# Fitting a nanobody to a Deinococcus helix-turn-helix regulator

How does a binder cover a greasy helical patch when charges of both signs lie beside it? That was the problem posed by this site on a helix-turn-helix transcriptional regulator from Deinococcus. Alanines, leucines and a valine offered nonpolar surface to bury, while neighboring arginines, histidines and acidic residues needed either polar partners or access to water. Nothing here was measured: all structures and binding effects were computational predictions.

Target sequence: MSVKRRSSALSIQEVQYLERLGAHIRALRQAHELGLDELADRAGLHRTHLWKIEKGQLNAGAISYVRLASQLGVAPGELFPAFPLPPDQAQREPS

Starting nanobody: QVKLEESGGGSVQTGGSLRLTCAASGRLSDLFWVGWFRQAPGKEREFVSGIFWSSGGRGYADSVKGRFTISRDNAKNTVDLQMNSLKPEDTAIYYCAAIATSATGGGYDALLYWGQGTQVTVSS

Here is the predicted structure of the unmutated complex.
């Protein structure tokens, strides 16, 4: 197995999951009134990586999410939704 | 599509207690997280406490740990903030915030909703 595999090898369910996770992280950041650079600095992440995480475009290492949870005042395990994502009453297919 | 209404604010002396309530209505099945933020005059809004809607997992800012307790009442669709041992520095407008999952345009979004705020004043 190549450790250089890109996120394009992810299933549709996994892509949707990362999008939901990123959207939750972005919404929590916005609630805290933290800019992207500020949260990235506090979490010890590059701003580009945080931007991709919030868009669901980066499958980051677990420690990145632990650090983000800490800065957002939530327990790390609580950041993660159920997998696969349950059906939503207003659910739409990913673009 | 979620509406939030805060209540329970008021004036109290140092060492006193207040209980804030955030009543949520609308499309509640989409809720992910509900929390409290506060803003004192001349300061930026700051996180106080939050609770995850499904699991009930809780978080607190360091400044309120041990004094404030957040809880959820599923029957009433409310999130309460019990504030004990209040100090003058707790004086602020307290806002309820909710994050709800929304799927629009074929993607997964999260929407942030705010209440109108309720004043808490702690006198010495």
């Amino acid at each position: 197995m190549s450790v250089k595999r890109r996120s394009s090898a992810l299933s549709i369910q996994e892509v949707q999951y990362l999008e939901r996770l990123g959207a939750h992280i972005r919404a929590l950041r916005q609630a805290h009134e933290l800019g992207l650079d500020e949260l990235a600095d506090r979490a010890g992440l590059h701003r580009t990586h945080l931007w991709k995480i919030e868009k669901g475009q980066l499958n980051a290492g677990a420690i990145s999410y632990v650090r983000l949870a800490s800065q957002l005042g939530v327990a790390p395990g609580e950041l993660f939704p159920a997998f696969p994502l349950p059906p939503d009453q207003a659910q739409r297919e990913p673009s | 599509q979620v509406k939030l209404e805060e209540s329970g604010g008021g004036s109290v002396q140092t060492g006193g207690s207040l209980r804030l309530t955030c009543a949520a209505s609308g499309r509640l099945s989409d809720l992910f997280w509900v929390g409290w933020f506060r803003q004192a005059p001349g300061k930026e809004r700051e996180f106080v406490s939050g609770i995850f809607w499904s699991s009930g997992g809780r978080g607190y800012a360091d400044s309120v740990k041990g004094r404030f307790t957040i809880s959820r009442d599923n029957a009433k669709n409310t999130v309460d903030l019990q504030m004990n041992s209040l100090k003058p520095e707790d004086t602020a407008i307290y806002y309820c915030a909710a994050i709800a999952t929304s799927a629009t345009g074929g993607g997964y979004d999260a929407l942030l909703y705010w209440g109108q705020g309720t004043q808490v004043t702690v006198s010495s």

Residues are numbered sequentially along each chain, not by an antibody convention. Each mutant was made from, and compared with, the parent, meaning the best design up to that point.

## Phe32Tyr/Gly57Glu

Predicted binding was greatly reduced by Phe32Tyr/Gly57Glu. In the parent, Phe32 of CDR1 rested against target His24, and Gly57 of CDR2 grazed target Glu78. The mutant could not be placed reliably on the target, so its contacts were unknown. A new carboxylate near Glu78 may have been repelled, but that could not be separated from the effect of the tyrosine hydroxyl. Both substitutions were dropped.

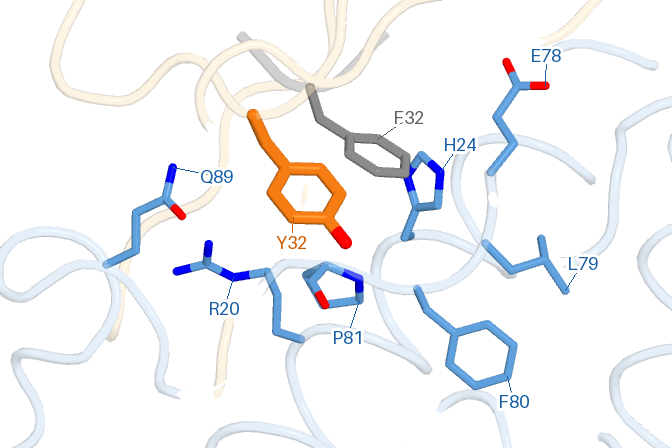
Phe32Tyr near target Arg20, His24, Glu78 and Leu79, with the old side chain in gray, the new one in orange and target residues in blue. Here and below, any dashes link polar atoms that lie close in one sampled model; the description keeps to bonds found in a majority of the models.

## Phe32Tyr/Gly57Asp

Phe32Tyr/Gly57Asp was predicted to diminish binding and was discarded. Tyr32 kept the contact with target His24, added a hydrogen bond to it and reached Arg20, while Asp57 found no lasting partner. The nanobody also shifted, gaining some nonpolar contacts but losing the salt bridge from its framework Arg45 to target Glu33. The new hydrogen bond may have been outweighed by such losses elsewhere.

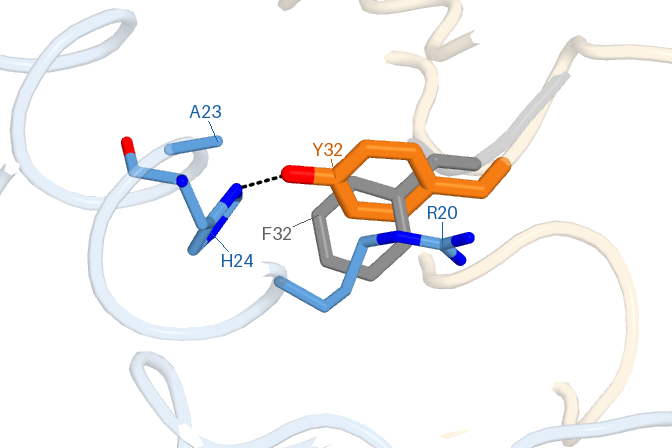
Phe32Tyr beside target Arg20, Ala23 and His24, with the parent superimposed on the mutant's position.

## Trp33Tyr/Thr101Ser

With Trp33Tyr/Thr101Ser, predicted binding was improved, and this mutant became the parent. In CDR1, Tyr33 lay against target Leu28 as the tryptophan had. In CDR3, Thr101 had touched target Arg20 and hydrogen-bonded to His24, whereas Ser101 made no persistent contact. These contacts did not explain the gain, and neither substitution was tested alone.

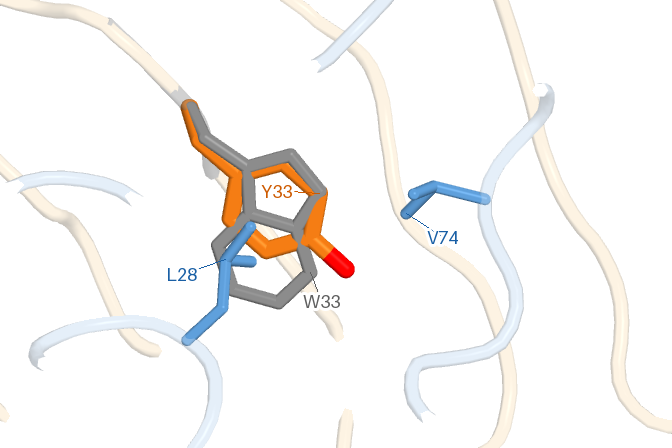
Trp33Tyr with target Leu28 and Val74.

## Ile99Glu/Tyr108Arg

The CDR3 pair Ile99Glu/Tyr108Arg sharply reduced predicted binding and was not kept. Ile99 had covered target Ala27 and Leu28, while Tyr108 in this parent lay along target Arg20, Ala23 and His24, hydrogen-bonding to the arginine and histidine. No dependable arrangement emerged for the mutant. Either change could have been costly, since glutamate would have to shed water to sit on a nonpolar patch and arginine would approach another positive charge.

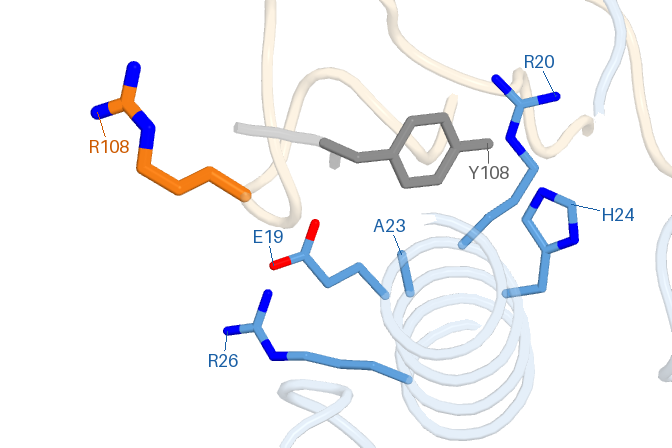
Tyr108Arg near target Arg20, Ala23 and His24, with the mutant superimposed on the parent's position.

## Arg27Lys/Ser55Asn

Arg27Lys/Ser55Asn reduced predicted binding, so the parent stayed. Binder Arg27 in CDR1 had only brushed target Gln89, and lysine held no contact. In CDR2, Ser55 had hydrogen-bonded to target Glu78, which Asn55 merely skimmed. Asparagine can also donate hydrogen bonds, but its longer side chain perhaps missed the necessary geometry. Binder Ala103 also lost its contact with target Gln91.

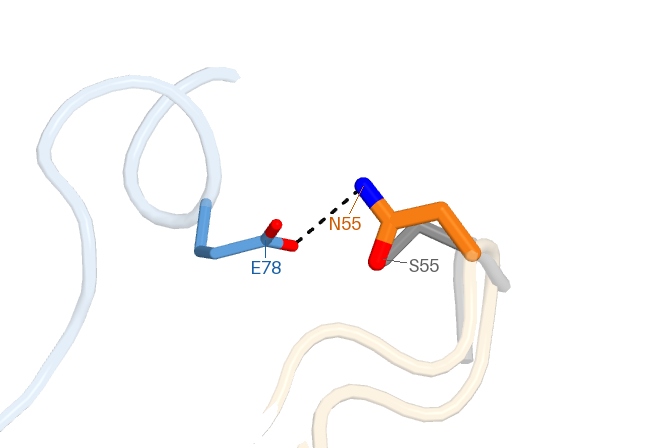
Ser55Asn beside target Glu78.

## Ile99Ala/Tyr108His

A large reduction in predicted binding followed Ile99Ala/Tyr108His, which was set aside. Ala99 scarcely reached target Ala27 and no longer met Leu28. His108 leaned on target Glu19 in place of the tyrosine's contacts with Arg20, Ala23 and His24. Trimming the isoleucine plausibly left the nonpolar patch poorly covered, although the histidine could have shared the blame.

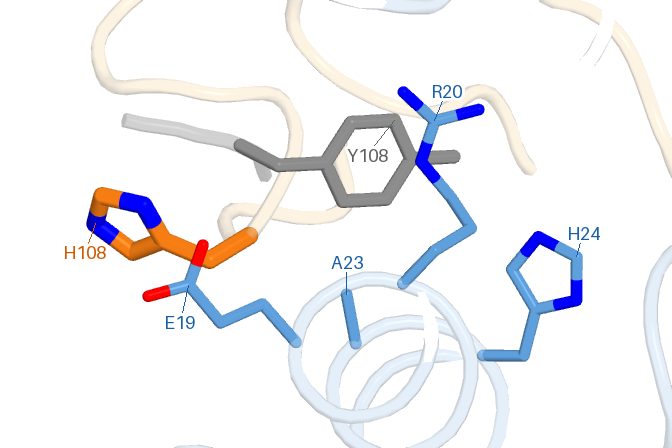
Tyr108His with target Glu19, Arg20, Ala23 and His24.

## Phe52Asn/Gly106Tyr

Phe52Asn/Gly106Tyr was predicted to diminish binding and went no further. The CDR2 ring of Phe52 had sat against target Val74 and Glu78. In a shifted complex, Asn52 hydrogen-bonded to the backbone of target Glu78 and Phe80 but gave up Val74. In CDR3, Gly106 had grazed target Gln91, and Tyr106 found no stable contact. The new hydrogen bonds may not have repaid the lost nonpolar burial.

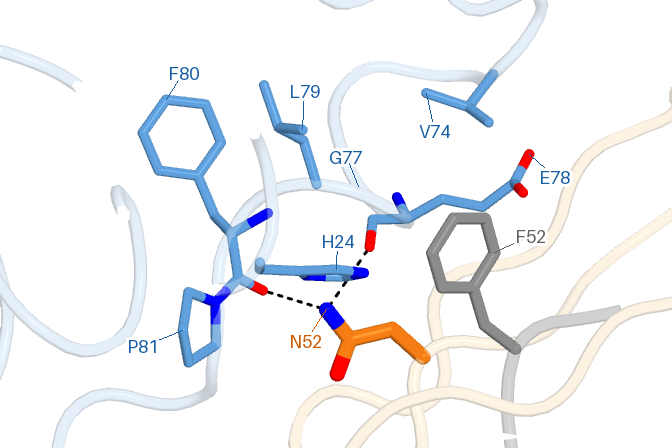
Phe52Asn among target Val74, Glu78, Leu79 and Phe80.

## Phe52Tyr

On its own, Phe52Tyr reduced predicted binding, and phenylalanine was retained. The ring still met target Val74 and Glu78. Elsewhere, binder Asp109 gained a salt bridge to target Arg26, and binder Ala103 lost target Gln91. The contacts gave no clear explanation, though partly burying a hydroxyl without a partner was one possibility.

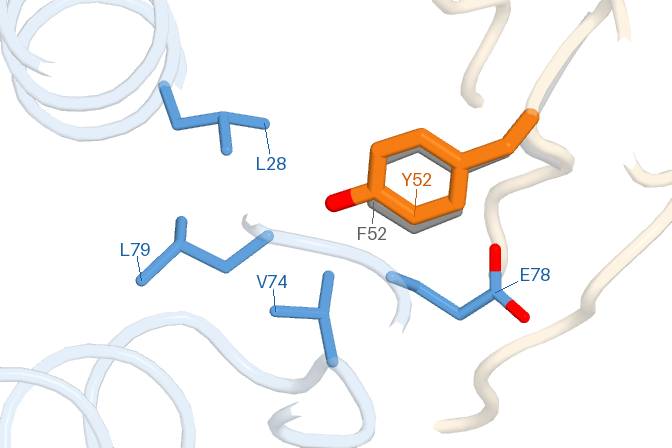
Phe52Tyr with target Leu28, Val74, Glu78 and Leu79.

## Thr104Ser/Tyr108Phe

Predicted binding was essentially unchanged by Thr104Ser/Tyr108Phe, and the parent was kept. CDR3 position 104 went from no lasting contact to a light touch on target Arg92. Phe108 lost the tyrosine's hydrogen bonds and its seat along target Arg20, Ala23 and His24. That so much could vanish at no evident cost suggested that these contacts contributed little net stability, unless the serine compensated.

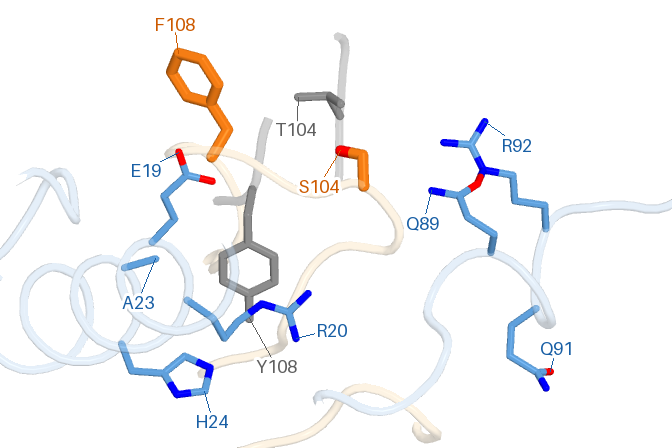
Tyr108Phe and Thr104Ser with target Arg20, Ala23, His24, Gln91 and Arg92.

## Gly57Arg

Gly57Arg was predicted to diminish binding severely and was rejected. Where glycine had hardly reached target Glu78, arginine lay against it and formed a salt bridge, so the local contacts did not account for the result. Mutants carrying glutamate or aspartate here had also fared poorly, albeit with a second substitution. Perhaps CDR2 needed glycine's small size or backbone freedom more than any charge.

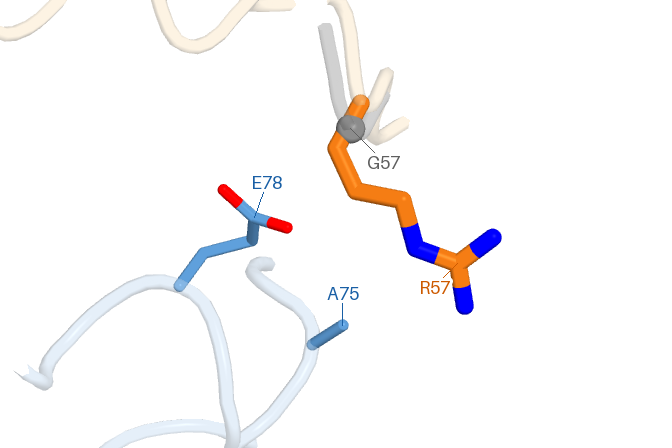
Gly57Arg beside target Ala75 and Glu78.

## Phe32Leu/Gly106Leu

With Phe32Leu/Gly106Leu, predicted binding was strongly reduced, leaving the parent in place. Phe32 had contacted target His24 and Leu28 in this parent, and Gly106 had just reached target Gln91. The mutant's placement was too uncertain to interpret. Losing a flat aromatic face, restricting CDR3 by replacing a glycine, or both might have been responsible.

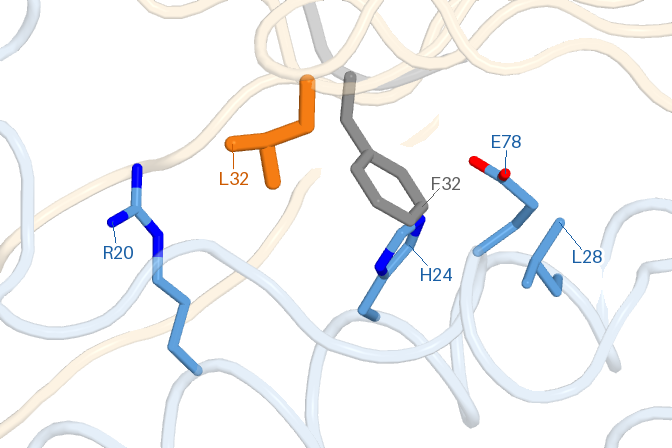
Phe32Leu near target Arg20, His24, Leu28 and Glu78.

## Ser55Asp

The single substitution Ser55Asp greatly reduced predicted binding and was dropped. Serine's hydrogen bond to target Glu78 gave way to a close approach between negative charges, and the nanobody shifted. Together with the asparagine mutant, this suggested that Glu78 was best served by a small hydrogen-bond donor, with repulsion adding a further penalty for aspartate.

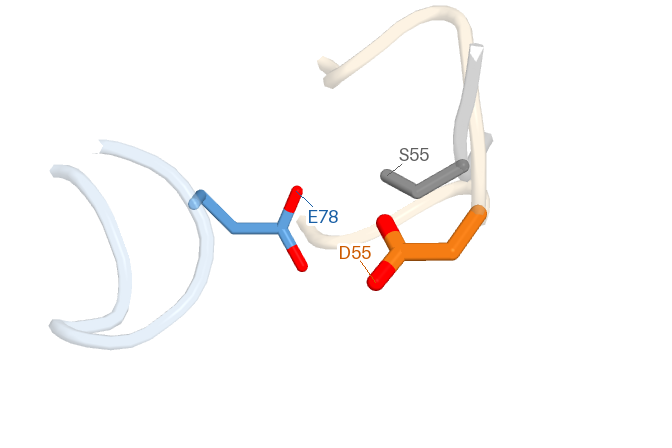
Ser55Asp beside target Glu78.

## Phe32Ile/Leu112Arg

Phe32Ile/Leu112Arg was predicted to diminish binding steeply, and neither substitution was kept. Phe32 had covered target His24 and Leu28, and Leu112 of CDR3 had rested on target Gln30 and Ala31. The mutant yielded no trustworthy complex. A branched isoleucine may have been a poor stand-in for the ring, and arginine would have brought a charge to a spot that leucine had covered with hydrocarbon.

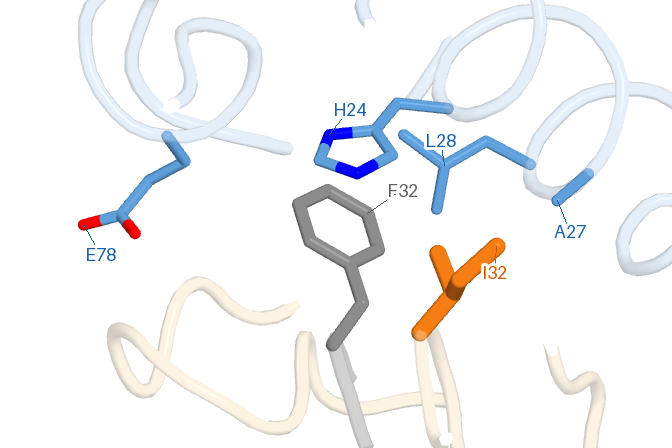
Phe32Ile near target His24, Ala27, Leu28 and Glu78.

## Asp30Asn/Ala103Glu

Asp30Asn/Ala103Glu was predicted to boost binding, and both substitutions were carried forward. In CDR3, Ala103 had touched target Ala90 and Gln91, whereas Glu103 formed a salt bridge with target Arg20. Binder Ser101 now met Arg20 too, binder Tyr108 hydrogen-bonded to target Gln16, and binder Arg27 paired with target Glu93.

The bridge to Arg20 was an appealing explanation, but it was not isolated. Although CDR1 position 30 had no persistent contact just before or after the change, Asp30 had been near target Asp88 in the starting design, so removing its charge might also have helped.

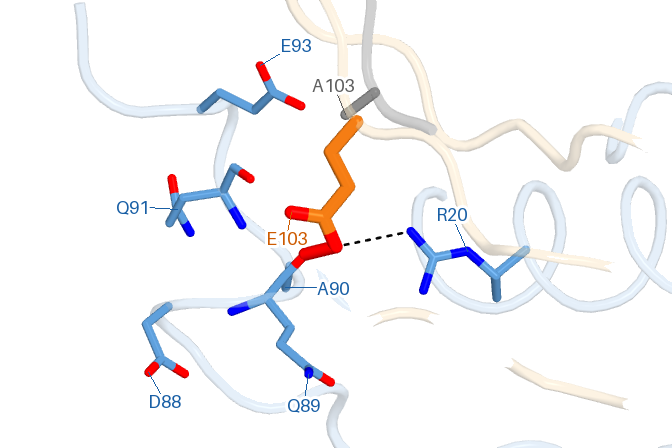
Ala103Glu with target Arg20, Asp88, Ala90 and Gln91.

## Phe32Trp

Predicted binding was improved by Phe32Trp, which gave the next parent. Phenylalanine had contacted only target His24 in the preceding design, while tryptophan spanned His24, Leu28 and Leu79. The gain belonged to this substitution and came despite the loss of the bridge between binder Arg27 and target Glu93. The broader indole ring probably buried more of the nonpolar patch.

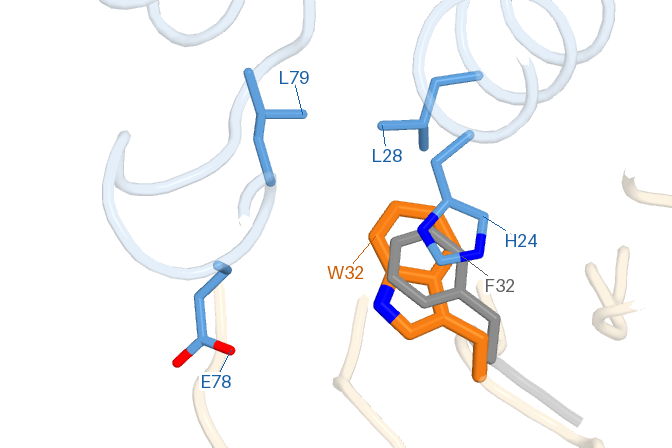
Phe32Trp with target His24, Leu28, Glu78 and Leu79.

## Tyr33His/Tyr108Glu

Tyr33His/Tyr108Glu reduced predicted binding and was not adopted. Tyr33 had sat against target Leu28, but His33 only skimmed Leu28 and Val74. Glu108 stayed in touch with target Gln16 and Glu19, while losing the tyrosine's hydrogen bond to Gln16 and its contacts with Arg20 and Leu85. No salt bridge from Glu108 to Arg20 appeared. Both replacements were smaller and more polar, so thinner surface coverage was a plausible cause.

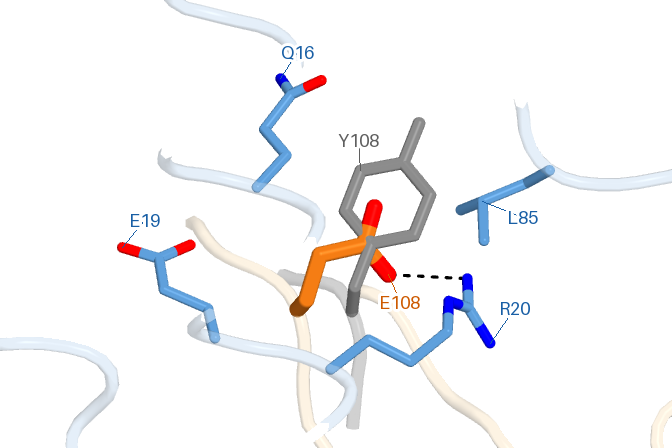
Tyr108Glu with target Gln16, Glu19, Arg20 and Leu85.

## The resulting design

The best design carried Asp30Asn/Phe32Trp/Trp33Tyr/Thr101Ser/Ala103Glu, and its predicted binding was greatly improved over the start, with a confidently modelled interface.

Final nanobody: QVKLEESGGGSVQTGGSLRLTCAASGRLSNLWYVGWFRQAPGKEREFVSGIFWSSGGRGYADSVKGRFTISRDNAKNTVDLQMNSLKPEDTAIYYCAAIASSETGGGYDALLYWGQGTQVTVSS

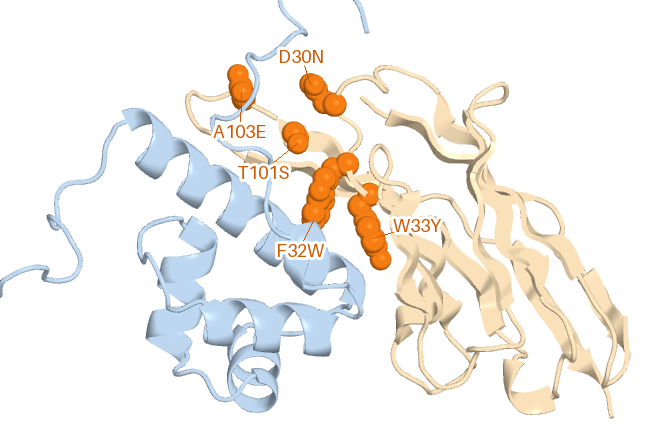
The whole final complex, with the target in pale blue, the nanobody in pale orange and side chains that differ from the start as orange spheres.

## What this target wanted from a binder

The predictions favored broad nonpolar coverage around target Leu28, supplied by binder Trp32, Tyr33 and Ile99. The large aromatic at position 32 had the clearest support, because it was tested alone. Binder Phe52 covered target Val74 and was preferred to tyrosine. Binder Leu112 and the framework residues Phe37, Phe47 and Trp114 covered the region around target Ala31 and His32, although the framework was never varied.

Around that patch, the favored design matched the target's charges with specific partners: binder Ser55 donated a hydrogen bond to Glu78, binder Glu103 and Asp109 paired with Arg20 and Arg26 respectively, and binder Arg45 paired with Glu33. Binder position 108 tolerated phenylalanine in place of tyrosine, whereas arginine, histidine and glutamate appeared only in double mutants with reduced predicted binding.

The predictions argued most directly against aspartate at binder position 55, arginine in place of Gly57 and an added hydroxyl at 52. With less certainty, because the substitutions came in pairs, they disfavored aliphatic residues at 32, a small or charged residue at 99, acids at 57 and arginine at 112. They favored adding polar partners while preserving nonpolar coverage, and a new salt bridge or hydrogen bond alone was no guarantee of improved predicted binding.